A tyrosine on a helix, flanked by a valine and a loop asparagine, is the landmark of this site on the large ribosomal subunit protein uL23m from Oomycota. The binder is a 116-residue nanobody, numbered sequentially along its chain, as is the target. Every structure and outcome here is computed, with a model's assessment of the interface standing in for an assay.

Target sequence: MVWNRLKFPNMAITFMGKNARTRLRDNQYVFRVEPNYTKHEIKEYLTKVYNLPVVKVNTMNYEGKFKRAFRGKYVYKEKDFKKAIVTVKE

Starting nanobody: QVQLVESGGGLVRTGGSLRLSCAASGSDSRIRWAKWYRQAPGLQREWIATINSLGEVFYASSVEGRFTGSRENEETVYLYLNNLEPEDTAVYYCEVIIFRDMRQYWGQGTQVTVSS

Predicted structure:
């Protein structure tokens, strides 16, 4: 169901910035989101909340890294995430 | 730099009302979107509302009909809390993204206490 409302108005999404080494065009943005969101849900959120004229969203899932804490005594796993490359109208 | 200040909290009786304010200040602090959250002691932070740059507001079902978000101007948003109940007692926070850099900014929170 999607009425005149937004399906996920509190999507946890973080702008990652632009990096010249990723060869992004001026009309592309990179965001980090939780892996459960589809590219269509990300597009809707960015369009309605950020008011960005999104043309397309490409996504890639990443596995969280293992880290050591307490001088290496404990090991924990960082959360998985999805990277979204968002192309907007020029 | 951009700084956020929440204000408007306080102690009210059940059935009372408050207006919370979230104001951004600093160089080019126009708000692209704002979100309101609350956190009661011992509970996880709960999302309440999202206000976009056009002034459209999306609410959590728990507060819809009682709380109203609005955009005062490009740097300030409000959250009107009506028909307050003791369960609404929490620290209320705003989170914003500004137009200039898409960085997230958080306020330090404003306490709302609702007595029986």
């Amino acid at each position: 169901m999607v009425w005149n409302r937004l399906k996920f108005p509190n999507m946890a999404i973080t702008f990652m910035g632009k990096n010249a080494r990723t060869r992004l065009r001026d009309n592309q943005y990179v965001f980090r989101v939780e892996p459960n969101y589809t590219k269509h849900e990300i597009k809707e959120y960015l369009t309605k909340v950020y008011n960005l004229p999104v043309v397309k969203v490409n996504t890639m899932n990443y596995e969280g890294k293992f880290k050591r804490a307490f001088r290496g005594k404990y090991v924990y796993k960082e959360k998985d995430f999805k990277k979204a490359i968002v192309t907007v109208k020029e | 730099q951009v700084q956020l200040v929440e204000s408007g909290g306080g102690l009210v009786r059940t059935g009372g009302s408050l207006r919370l304010s979230c104001a951004a200040s600093g160089s080019d602090s126009r708000i692209r979107w704002a979100k309101w959250y609350r956190q009661a002691p011992g509970l996880q932070r709960e999302w309440i509302a999202t206000i976009n740059s056009l002034g459209e507001v999306f609410y959590a079902s728990s507060v819809e009909g009682r709380f109203t978000g609005s955009r005062e101007n490009e740097e300030t948003v409000y959250l009107y809390l009506n028909n307050l109940e003791p369960e609404d007692t929490a620290v209320y926070y705003c989170e914003v993204i500004i137009f200039r850099d898409m960085r997230q900014y958080w306020g330090q929170g404003t306490q709302v206490t609702v007595s029986s």

That tyrosine is the target's Y50, which shares a helical stretch with Y45, K48 and V49. Nearby lie a loop carrying L6, P9 and N10, and the strand residues Y29 and F31. Each variant makes one swap in the current lead, which at first is the starting nanobody.

Q: What happens with F to K at position 58, in CDR2?

A: The variant is expected to be a much weaker binder. In the current lead, F58 rests against the target's L6 and P9; with lysine, the model finds no convincing placement for the nanobody. A flat, nonpolar ring probably suits these two hydrophobic residues better than a flexible, charged chain.

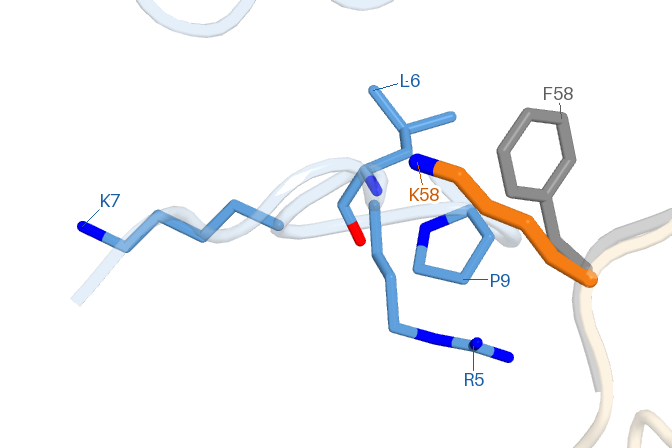
F to K at position 58, overlaid on the earlier pose near target R5, L6, K7 and P9, with the old side chain gray, the new one orange and target residues blue. The close-ups each come from a single predicted structure, whose polar contacts are dashed; only those that persist from model to model count as bonds in the text.

Q: How about R to F at position 32, in CDR1?

A: The calculation strongly disfavors it. R32 lies against the target's Y50 and hydrogen bonds to its backbone. Phenylalanine offers packing surface but no side-chain donor, which may be why the complex no longer has a dependable pose.

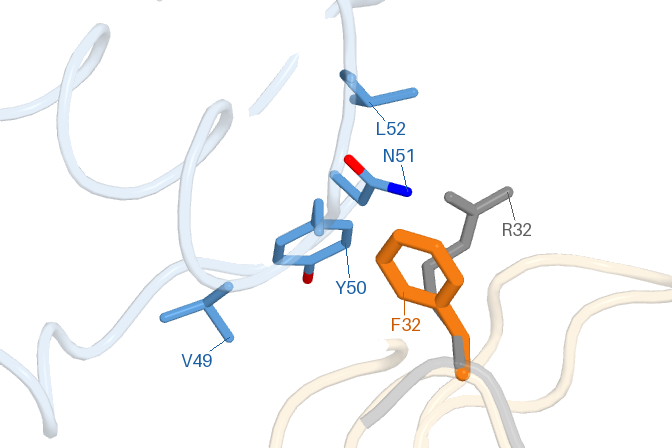
R to F at position 32, overlaid on the earlier pose beside target V49, Y50, N51 and L52.

Q: What does Y to F at position 59, in CDR2, do?

A: The score is essentially unchanged, and the current lead stays. Neither ring makes a lasting contact with the target, so the missing hydroxyl seems to matter little to the interface.

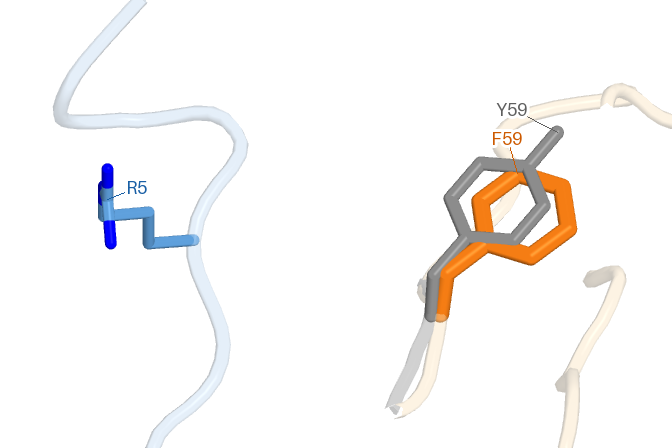
Y to F at position 59, shown with target R5.

Q: And E to S at position 56, also in CDR2?

A: This variant is far inferior by the score, and its placement becomes uncertain. E56 has no consistent contact with the target, so the contacts do not explain the result. An effect on loop shape or overall charge is possible.

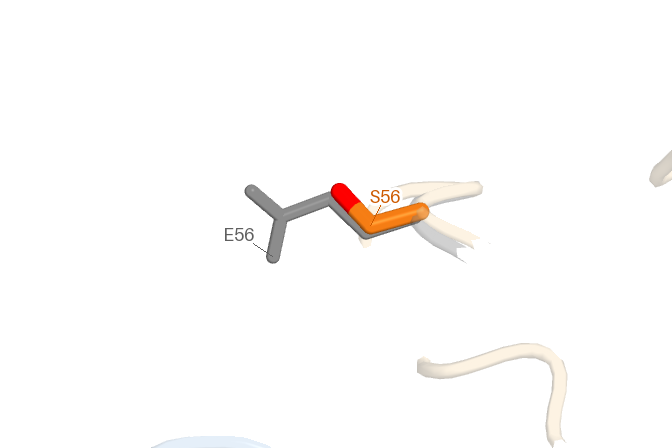
E to S at position 56, overlaid on the earlier pose, with no target residue close enough to draw.

Q: Next is S to P at position 53, in CDR2. How does it fare?

A: A much weaker binder is expected. S53 only grazes the target's V49 and N51, yet the proline variant has no reliable pose. Proline removes the backbone NH and restricts the chain's angles, so it may distort the loop where it meets the target.

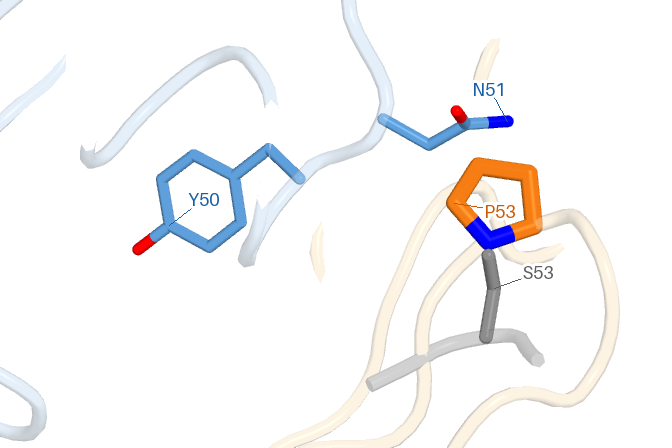
S to P at position 53, beside target Y50 and N51.

Q: What about R to Y at position 32?

A: It is heavily disfavored by the calculation, leaving the docking unresolved. Tyrosine can donate a hydrogen bond, but its hydroxyl sits on a rigid ring. It probably cannot copy the way arginine both lies along the target's Y50 and reaches its backbone.

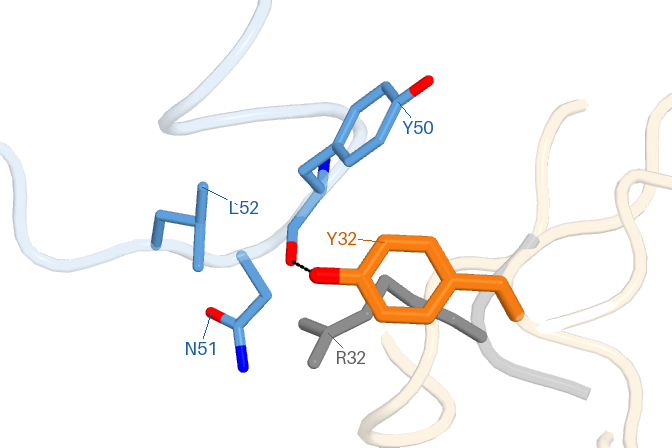
R to Y at position 32, beside target Y50, N51 and L52.

Q: What comes of K to L at position 35, in CDR1?

A: By the score, it is far inferior. K35 hydrogen bonds to the target's N10 and Y45, linking the loop and the helix. Leucine can make neither bond, a plausible reason that no trustworthy complex emerges.

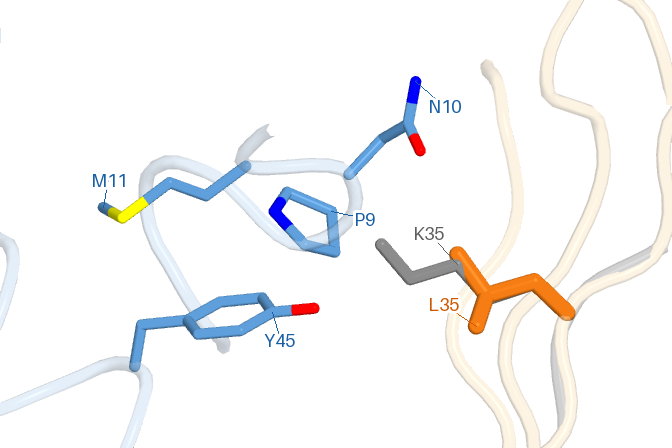
K to L at position 35, overlaid on the earlier pose near target P9, N10, M11 and Y45.

Q: How does R to N at position 32 compare?

A: This variant is expected to bind much more weakly, and the model cannot settle on a pose. Asparagine has a donor group but is far shorter than arginine. It likely lacks the reach to cover the target's Y50 and bond to its backbone.

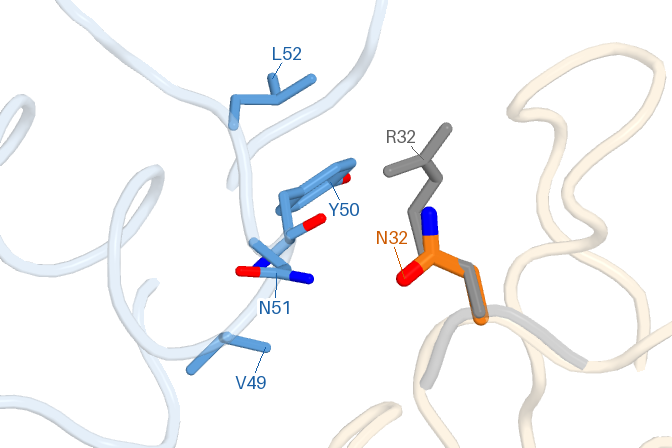
R to N at position 32, overlaid on the earlier pose beside target V49, Y50, N51 and L52.

Q: Over in CDR3, what does M to I at position 102 bring?

A: The calculation disfavors it by a wide margin. M102 nestles among the target's F15, Y29 and Y50, while the isoleucine variant cannot be placed with confidence. Both side chains are hydrophobic, so shape is the likely difference: methionine can bend between rings, whereas isoleucine is shorter and branches near the backbone.

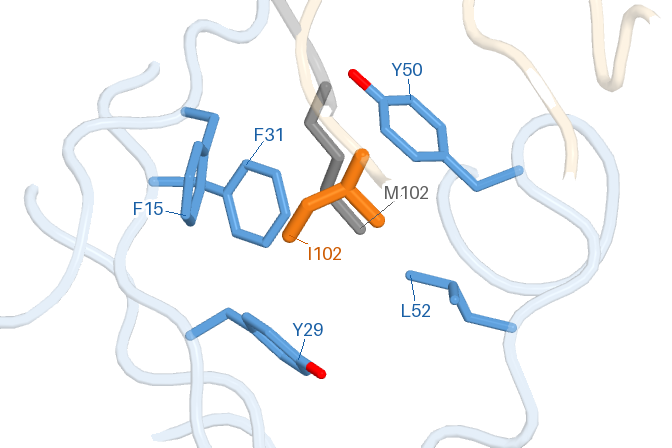
M to I at position 102, with target F15, Y29, F31, Y50 and L52.

Q: What is the effect of R to L at position 32?

A: It is far inferior by the score, with no credible docking. Leucine can mimic part of arginine's hydrocarbon stem but has no polar tip for the backbone of the target's Y50. Nonpolar contact alone appears insufficient here.

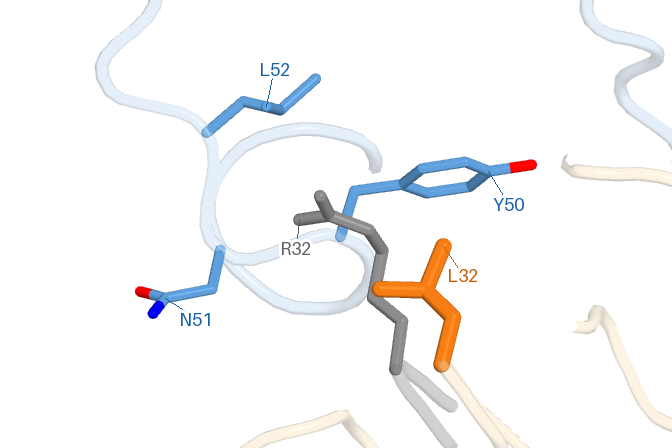
R to L at position 32, beside target Y50, N51 and L52.

Q: And S to T at position 53?

A: The calculation rates it about level with the current lead, which stays. Threonine packs against the target's N51, where serine only brushed V49 and N51. It keeps the hydroxyl and backbone NH, and its extra methyl seems to fit without adding much.

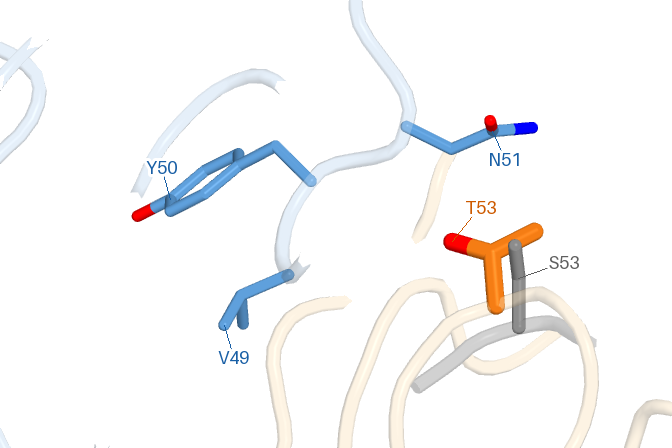
S to T at position 53, near target V49, Y50 and N51.

Q: What follows from N to Y at position 52, in CDR2?

A: Expect a much weaker binder. The nanobody's N52 sits against the target's V49 and hydrogen bonds to the backbone of K48. With tyrosine the pose becomes unreliable, perhaps because the ring is too large for a spot so close to the helix.

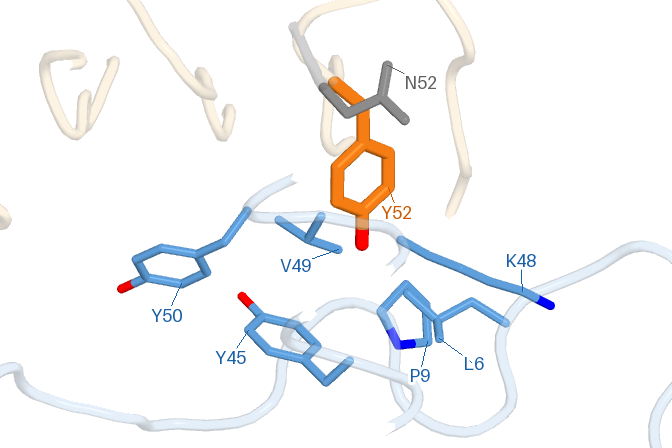
N to Y at position 52, overlaid on the earlier pose near target L6, P9, Y45, K48, V49 and Y50.

Q: How does K to S at position 35 turn out?

A: It is strongly disfavored, and the calculation yields no firm pose. Serine is polar but probably too short to reach the target's N10 and Y45 as lysine does. Together with the leucine result, this suggests the position needs both length and a donor.

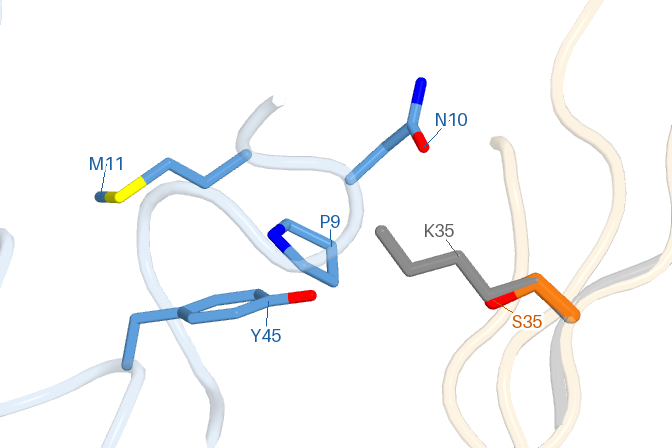
K to S at position 35, overlaid on the earlier pose near target P9, N10, M11 and Y45.

Q: What about N to G at position 52?

A: The score marks it as far inferior, and the placement is again in doubt. Glycine leaves no side chain to meet the target's K48 and V49, and it may loosen the loop. The position seems to want some bulk, though less than a tyrosine.

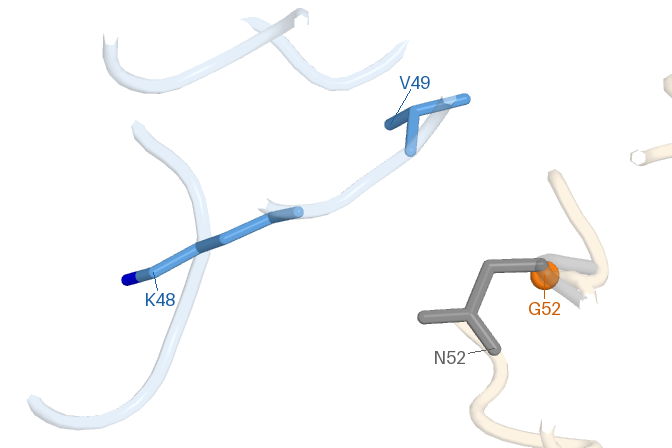
N to G at position 52, overlaid on the earlier pose beside target K48 and V49.

Q: What does W to N at position 33, in CDR1, do?

A: This variant is expected to be a stronger binder, and it becomes the current lead. Asparagine touches the target's V49 and Y50, just as tryptophan did, but contacts shift around it. The backbone of the nanobody's S53 gains a hydrogen bond to target N51, and its I97 now meets target Y50.

Other contacts go. The nanobody's K35 trades its hydrogen bond to target N10 for packing, its Y37 also loses a bond to N10, and its E64 loses a salt bridge to target R5. The smaller side chain may let the nanobody settle more snugly against the helix, outweighing those losses.

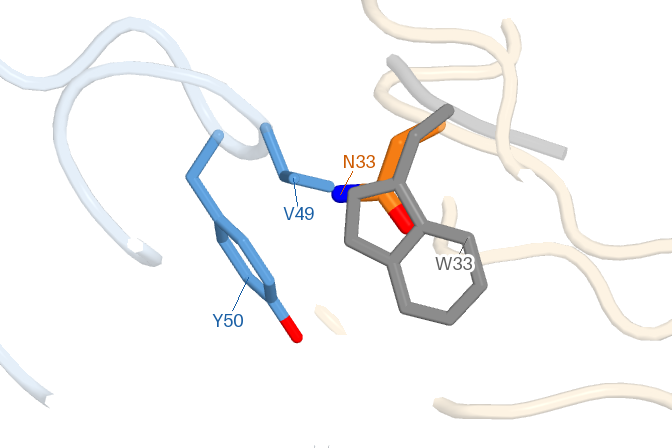
W to N at position 33, beside target V49 and Y50.

Q: On this background, how does R to K at position 32 fare?

A: Lysine is inferior by the score. It preserves both the packing on the target's Y50 and the bond to its backbone, but the nanobody's neighboring N33 loses touch with Y50. Arginine's broad, flat tip may hold this part of CDR1 in place better.

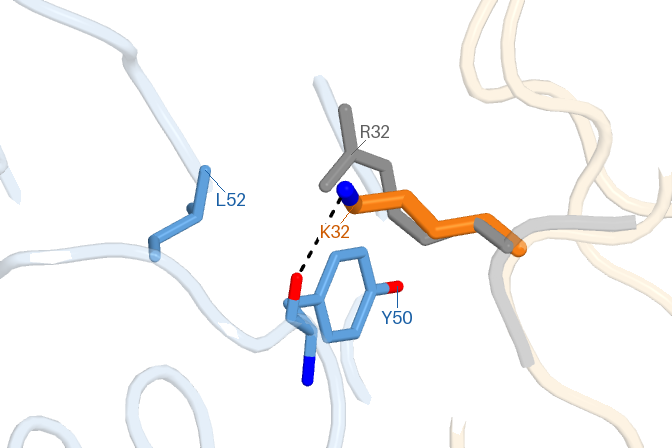
R to K at position 32, with target Y50 and L52.

Q: What does R to Y at position 32 do with N33 next door?

A: Once again, a much weaker binder is expected. Arginine's contacts with the target's Y50 give way to an ill-defined pose. Seeing this with both neighbors suggests the trouble lies with the ring at 32 itself, more than with crowding by W33.

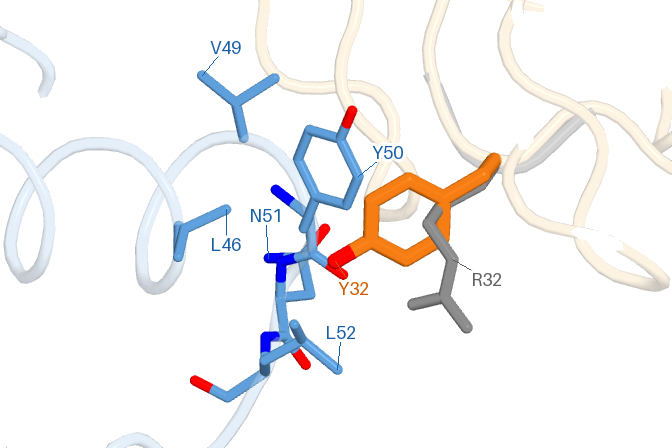
R to Y at position 32, overlaid on the earlier pose near target L46, V49, Y50, N51 and L52.

Q: What happens with N to T at position 52?

A: The calculation favors it, making it the current lead. Asparagine bonded to the backbone of the target's K48 and touched V49 and N51; threonine gives up that bond and packs against K48 and V49. Next door, the nanobody's S53 drops its bonds to target N51, forms a backbone-to-backbone hydrogen bond with V49 and leans on Y50. A compact, branched side chain apparently fits the helix well and repositions the loop.

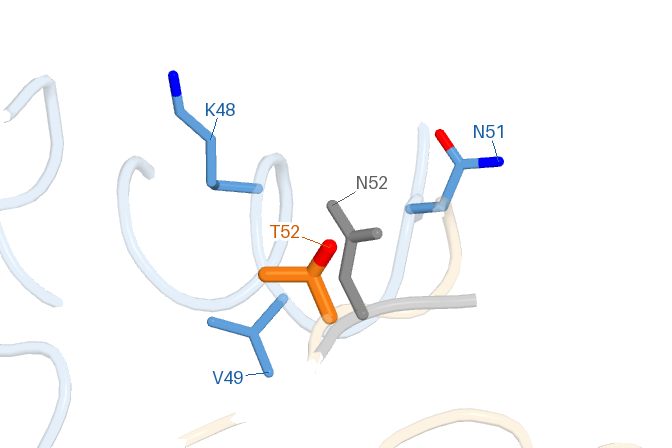
N to T at position 52, with target K48, V49 and N51.

The best design overall carries two swaps, W to N at position 33 and N to T at position 52. It is far superior to the starting nanobody by the score, and its interface is predicted with confidence.

Final nanobody: QVQLVESGGGLVRTGGSLRLSCAASGSDSRIRNAKWYRQAPGLQREWIATITSLGEVFYASSVEGRFTGSRENEETVYLYLNNLEPEDTAVYYCEVIIFRDMRQYWGQGTQVTVSS

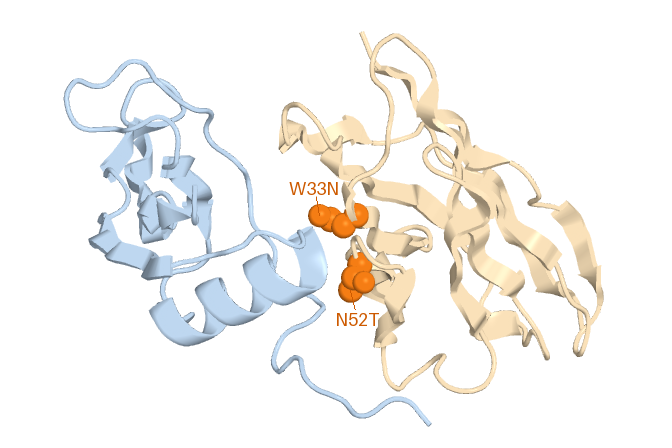
The whole final complex, with the target pale blue, the nanobody pale orange and the side chains that differ from the start as orange spheres.

The predictions favor a binder that surrounds the target's Y50, as the nanobody's R32, N33, S53, I97 and M102 do. Position 32 prefers arginine, which combines length, packing and a donor for the target's backbone. Even lysine falls short, and aromatic or shorter side chains do much worse. Against the target's K48 and V49, modest size is favored: asparagine over tryptophan at binder position 33, and threonine at 52, where tyrosine and glycine are best avoided. Position 53 accepts serine or threonine on the starting background, but not proline.

On either side, the predictions favor keeping the nanobody's flexible M102 among the target's F15, Y29, F31 and Y50, and its nonpolar F58 against L6 and P9. Binder position 35 calls for a long donor such as lysine, which in the final model bonds to the target's Y45 and the backbone of M11. The nanobody's W47 and T50 complete the contact around target P9, though neither is varied here. Swaps to avoid include isoleucine at 102, lysine at 58, leucine or serine at 35, and serine in place of E56, a residue that matters in the calculation despite having no steady contact with the target.